# Minibinder mutants against a bacterial DUF433 domain-containing protein

Target, the DUF433 domain-containing protein: MQYQKKYSNIITIEPGKRGGKPCIRGMRITVGDILGWLGAGTSIEEIIDDFPELTREDIQAALLFAADRDNGTLLMAA

Starting minibinder: SYRELPEELLEKLGSKRQVAAVILINYLNGEYTPEQTVNLMIALSSFSEDPIAREILAELKRIRKSGKYDHEEIVSIVLRFILEVND

Backbone model:
Amino acid sequence: MQYQKKYSNIITIEPGKRGGKPCIRGMRITVGDILGWLGAGTSIEEIIDDFPELTREDIQAALLFAADRDNGTLLMAA
Amino acid sequence: SYRELPEELLEKLGSKRQVAAVILINYLNGEYTPEQTVNLMIALSSFSEDPIAREILAELKRIRKSGKYDHEEIVSIVLRFILEVND
């Protein structure tokens, strides 16, 4: 599965890092962390204030990746 | 259950519409709470310049401020995003 096709290498998966969970650009911040913060009501601006190395593009990529993973067959056919 | 969405509709969804559809599926399946659903939709809506998405963003913020998370209202708003917002 090519997780980086749509995401310009933003989403990375490394054995041994965060249990193999998808992360942002090799950081220890996972897609799940971002979704969890957003779901708890943390704003995009607040996330970036807390982690200045993150960009709005990184946060959007996390949302897109999560959606693709849930509908992988249909998305990959495109 | 939302599991049987027509395949041709899914193939025509823009990326933001698809994110909204997955959020709705998770909400309807009980994986997301009403509050989580509203919060995720606020984040998603904020990435769109579409006037309808901006209306939806404002309404979601009013719902969150009220603290009253009505099921039918949430479903209606997310469906509006899916069906009407351009990517």

All structures here are computer models, and the effects on binding are predicted from them rather than measured.

## The rim of the interface and beyond

The first mutant, N26E, changes a helix 2 residue of the binder that just grazes target D70. It is predicted to bind about as well as the start, which remains the working design. The mutant cannot be placed reliably on the target, so how the new negative charge sits relative to D70 is unknown.

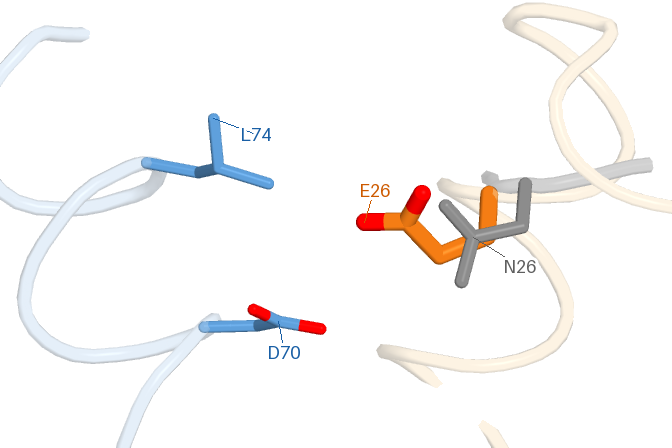
N26E is shown with target D70 and L74, with the old side chain in gray, the new one in orange and target residues in blue. In every panel, a dashed line is a polar contact in that particular model; the text goes by what most predictions agree on, which may be fewer bonds.

K65R exchanges one positive side chain for another on helix 4, where the lysine has no lasting contact with the target. In silico, the two perform alike. The binder shifts its position, but arginine finds no steady partner either, which probably explains the tie.

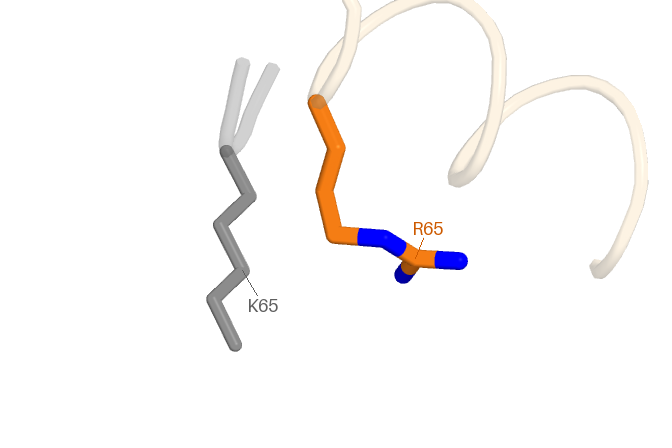
K65R is shown with no target residue near enough to draw.

## Helix 3 and its neighbors

Q36N shortens a helix 3 amide that lightly brushes target G39. Predicted binding is essentially unchanged. The binder moves and N36 forms a hydrogen bond to the backbone of target G39, though this bond may do little more than replace one with water.

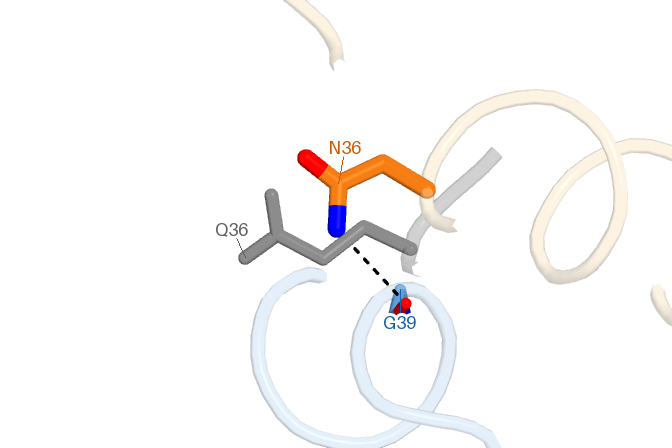
Q36N is shown beside target G39.

Next door, E35D trims an acidic residue that also skims target G39. This mutant comes out level with the working design. Despite a change in pose, aspartate makes the same faint contact, suggesting that side-chain length matters little here.

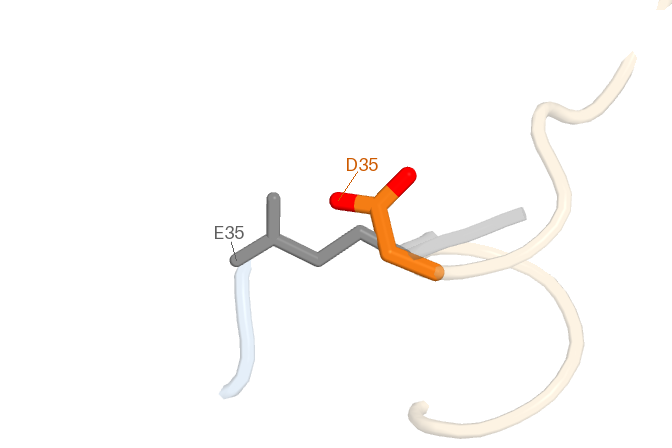
E35D appears without target residues, as none is close enough to draw.

F47T removes an aromatic ring that nestles among target I44, R56, I59, Q60 and L63. The mutant is predicted to bind worse. No dependable bound arrangement emerges, but a small, polar threonine probably leaves this largely hydrophobic pocket unfilled.

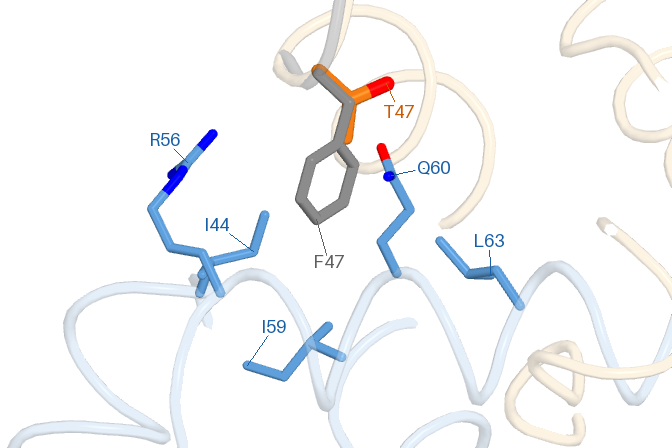
F47T is laid onto the earlier design's pose, among target I44, R56, I59, Q60 and L63.

N39M replaces a binder asparagine that hydrogen bonds to the backbone of target G39 and lies against target G39 and G41. It underperforms in silico, and its placement is uncertain. Glycines leave the target backbone accessible to a polar partner, and methionine likely fails to replace the amide's bond.

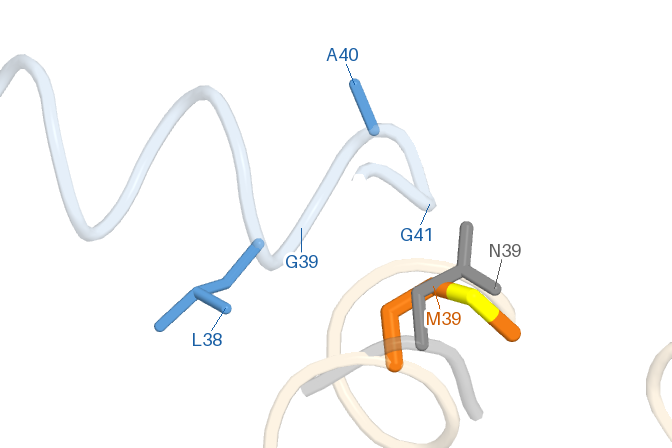
N39M is shown with target L38, G39, A40 and G41.

Binder L40 rests on target L38 and G39, and L40V makes it smaller. The prediction hardly moves. In a shifted pose, valine keeps the contact with target L38 and loses the one with G39, so the hydrophobic contact with leucine may be sufficient.

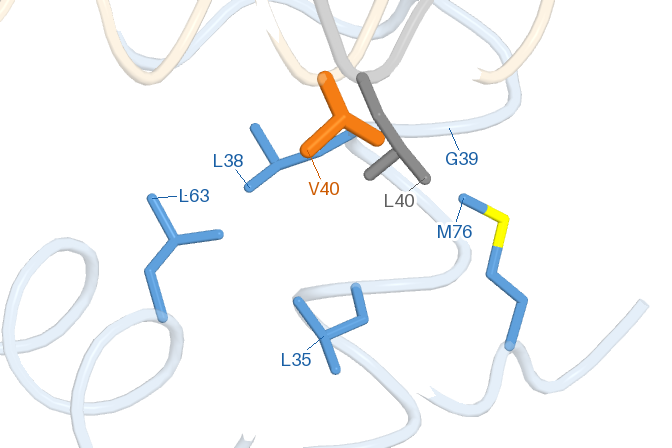
L40V is shown with target L35, L38, G39, L63 and M76.

N39V returns to the asparagine that bonds to the backbone of target G39 and touches G41. Predicted binding is worse than for the working design. The model gives no trustworthy pose, but valine, like methionine, has no side-chain amide, so losing the hydrogen bond is again a plausible cause.

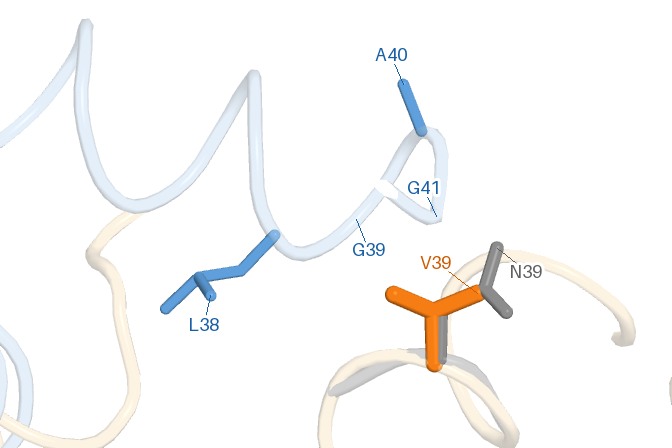
N39V is overlaid on the earlier design's pose, next to target L38, G39, A40 and G41.

F47M puts a flexible hydrophobic chain in place of the ring held by target I44, R56, I59, Q60 and L63. The mutant underperforms in silico, and its contacts cannot be assigned with confidence. Taken with threonine, this suggests that the pocket needs the bulk and flat shape of phenylalanine as well as its hydrophobicity.

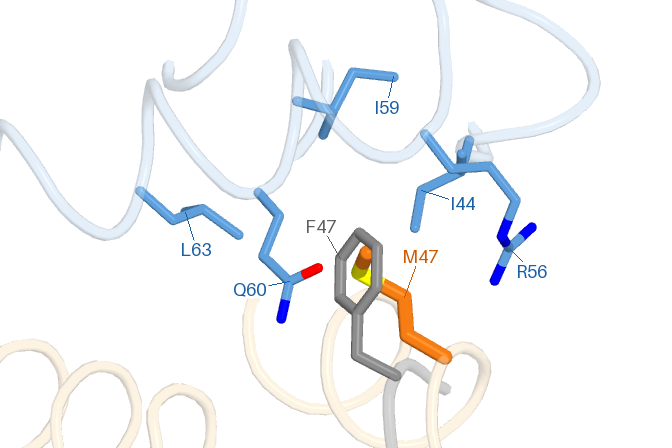
F47M is shown among target I44, R56, I59, Q60 and L63.

On helix 2, V19W greatly enlarges a residue that sits against target L63, L64 and A67. It is predicted to bind worse, and the complex has no well-defined arrangement. Valine probably fits a narrow space between the binder and target helices that cannot take an indole ring.

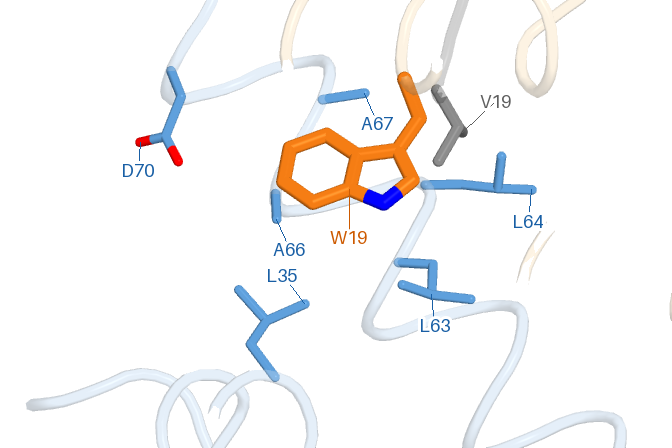
V19W is shown with target L35, L63, L64, A66, A67 and D70.

I56T makes a helix 4 residue smaller and more polar, at a position with no consistent target contact. The computed result is a tie. Threonine does not engage the target either, so the interface likely feels little of the change.

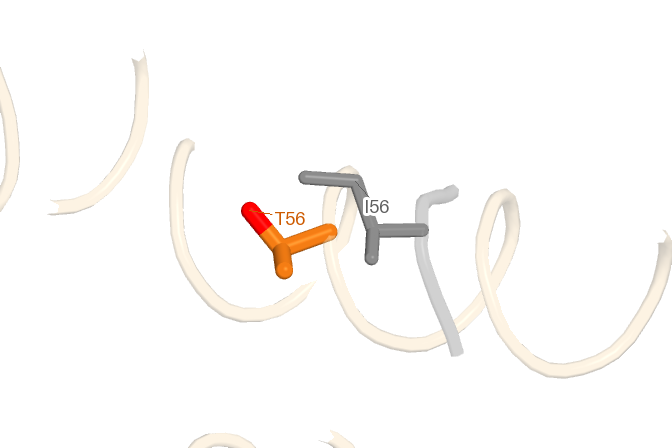
I56T is shown with no target residue in drawing range.

Back on helix 3, Q36E puts a charge on the residue that brushes target G39. It neither outperforms nor underperforms in silico, and the starting sequence is still the working design. The binder repositions and glutamate lies more fully against G39. As with Q36N, closer contact with this glycine seems to add little.

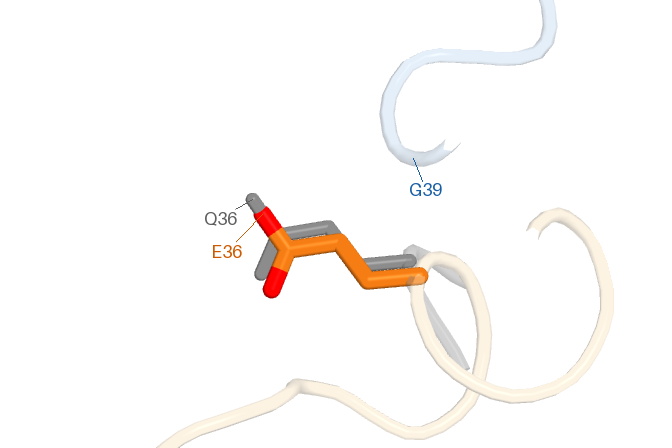
Q36E is shown next to target G39.

K16L swaps a charged side chain for a hydrophobic one early in helix 2, where lysine only just reaches target Q60. The mutant is predicted to bind better and becomes the working design. The pose changes, yet leucine touches Q60 just as lightly, so the contacts do not explain the gain. A nonpolar residue may simply suit the neighborhood of target L64.

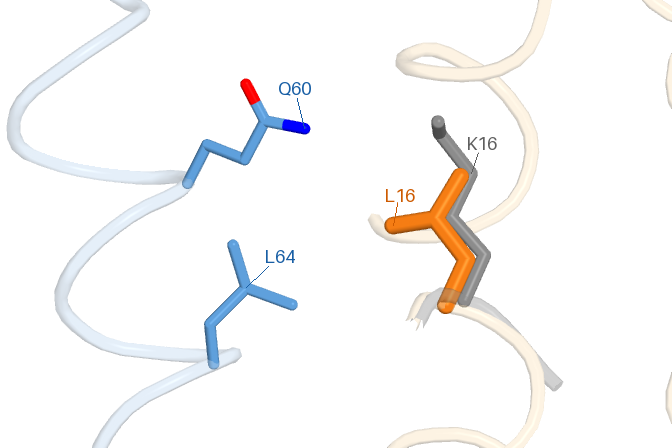
K16L is shown with target Q60 and L64.

With K16L in place, N39Q adds a methylene to the asparagine that bonds to the backbone of target G39 and lies against G41. This mutant is predicted to bind far worse, and it cannot be positioned reliably. Glutamine keeps the amide, so polarity alone appears insufficient. Together with methionine and valine, it points to a need for a hydrogen-bonding group at asparagine's particular reach.

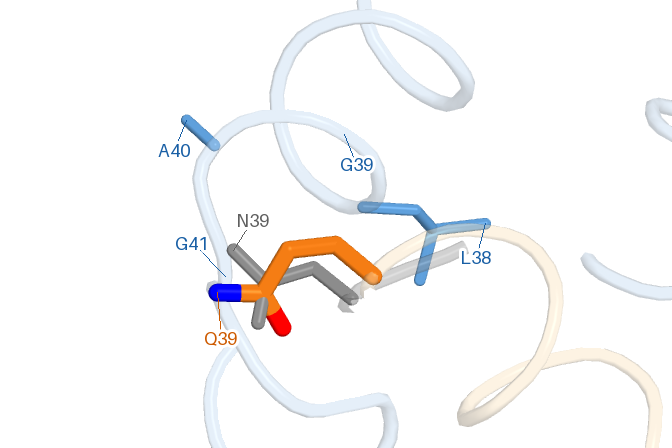
N39Q is shown against target L38, G39, A40 and G41.

## Helix 1 and the ends of helix 2

E11L removes a negative charge from helix 1, where glutamate has no stable target partner in the current model. Predicted binding stays about the same, and E11 is kept. The binder shifts and leucine grazes target Y3, apparently too lightly to matter.

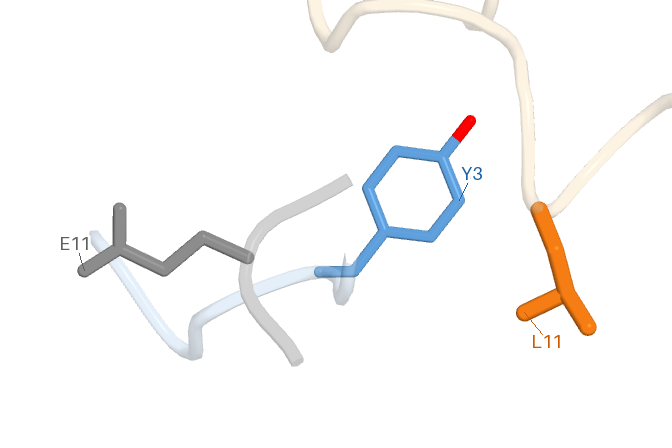
E11L is shown near target Y3, with the old binder laid onto the new pose.

G14M adds a side chain to the loop between helices 1 and 2, where glycine makes no regular contact with the target. The mutant underperforms in silico. The pose moves, but methionine gains no steady contact, leaving no direct explanation at the interface. One possibility is that the turn needs backbone angles that glycine adopts most easily.

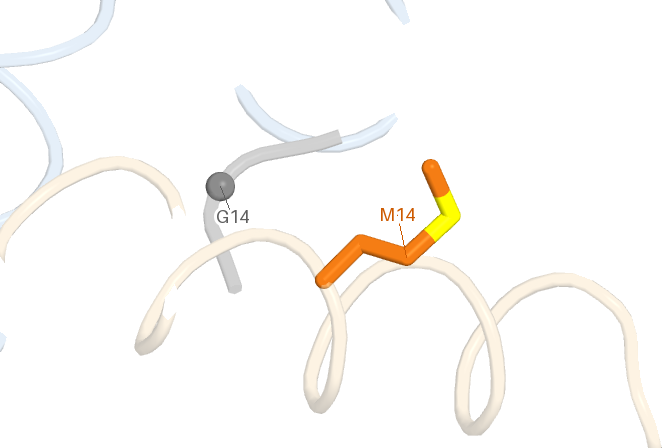
G14M is shown with the old binder laid onto the new pose and no target residue close enough to draw.

In the loop after helix 2, E31I replaces a glutamate that has no persistent target contact. It outperforms the working design by a wide margin in silico, so K16L+E31I is carried forward. Isoleucine has no persistent contact either, but the binder resettles and its Q18 gains a hydrogen bond to the backbone of target A67. The benefit is probably indirect, perhaps through the way the loop positions the helices.

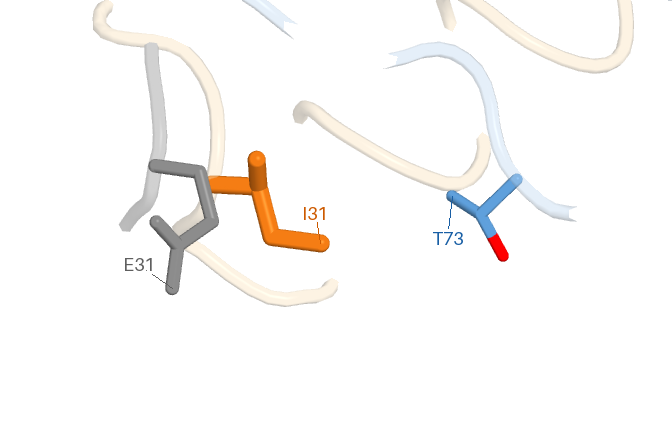
E31I is shown with target T73.

E11K reverses the charge of binder E11, which in the updated working design forms a salt bridge with target R69. The prediction is for worse binding. Lysine holds no steady contact, and the likely cost is the lost bridge, possibly with repulsion from the arginine. This fits the neutral E11L result, which comes from a design without that bridge.

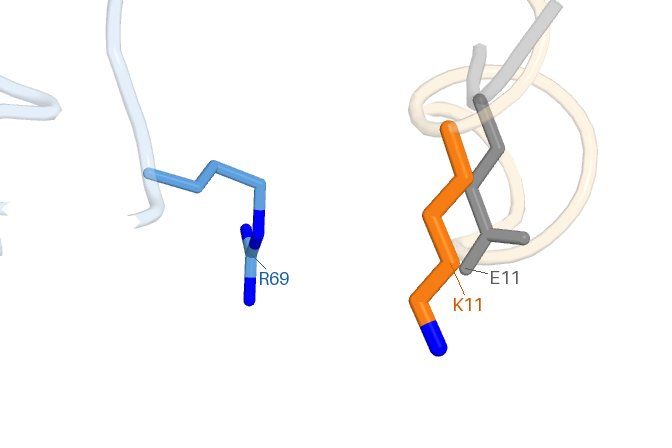
E11K is shown with target R69.

S15P places proline at the start of helix 2, where serine makes glancing contact with target L64. The mutant is predicted to bind far better and becomes the working design. Proline touches L64 no more than serine does, while binder Q36 now lies against target A78 and hydrogen bonds to its backbone. Proline is often well suited to the first turn of a helix, and it may stiffen this junction in a way that favors contacts elsewhere.

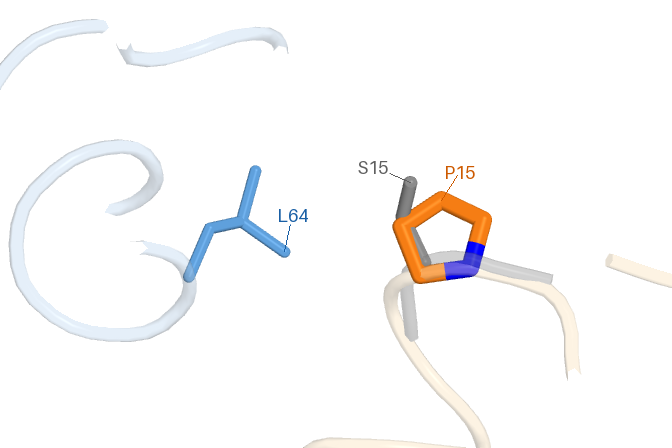
S15P is shown beside target L64.

## The whole interface

The best design overall is S15P+K16L+E31I, which is predicted to bind far better than the start and has a confidently modelled interface.

Its sequence: SYRELPEELLEKLGPLRQVAAVILINYLNGIYTPEQTVNLMIALSSFSEDPIAREILAELKRIRKSGKYDHEEIVSIVLRFILEVND

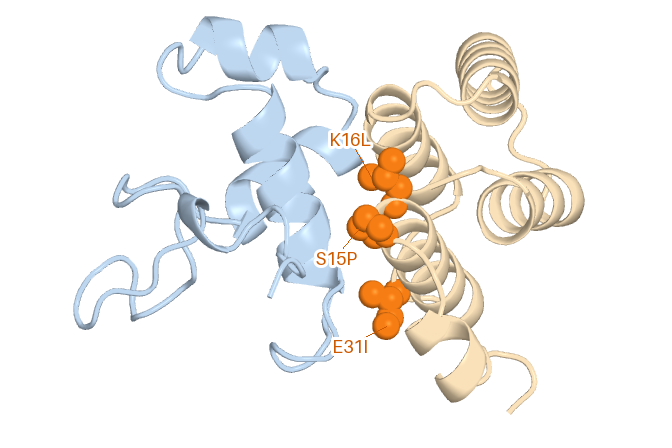
The final complex is shown with the target in pale blue, the binder in pale orange and the side chains of S15P+K16L+E31I as orange spheres.

The predictions favor a binder that covers the target's hydrophobic helical surface with closely fitted side chains. Binder position 47 prefers phenylalanine, to fill the pocket formed by target I44, R56, I59, Q60 and L63. Position 19 suits a small hydrophobic residue against target L63, L64 and A67, with binder V22 alongside. Binder L40 and A43 cover target L38, and valine is tolerated at position 40.

Around this core, the favored polar contacts are mostly with the target's backbone. Binder position 39 calls for asparagine, bonded to target G39, and Q36 reaches target A78. The backbone of binder S46 bonds to target R56, while the acidic E7 and E11 of the binder pair with target R69. The predictions also favor proline at binder position 15, leucine at 16 and isoleucine at 31, although these touch the target lightly or not steadily and may act through the binder's shape and placement.

The binder changes to avoid, as modelled, are threonine or methionine at 47, a ring as bulky as tryptophan at 19, a longer or nonpolar side chain at 39, a positive charge at 11 facing target R69, and methionine in place of the loop glycine at 14.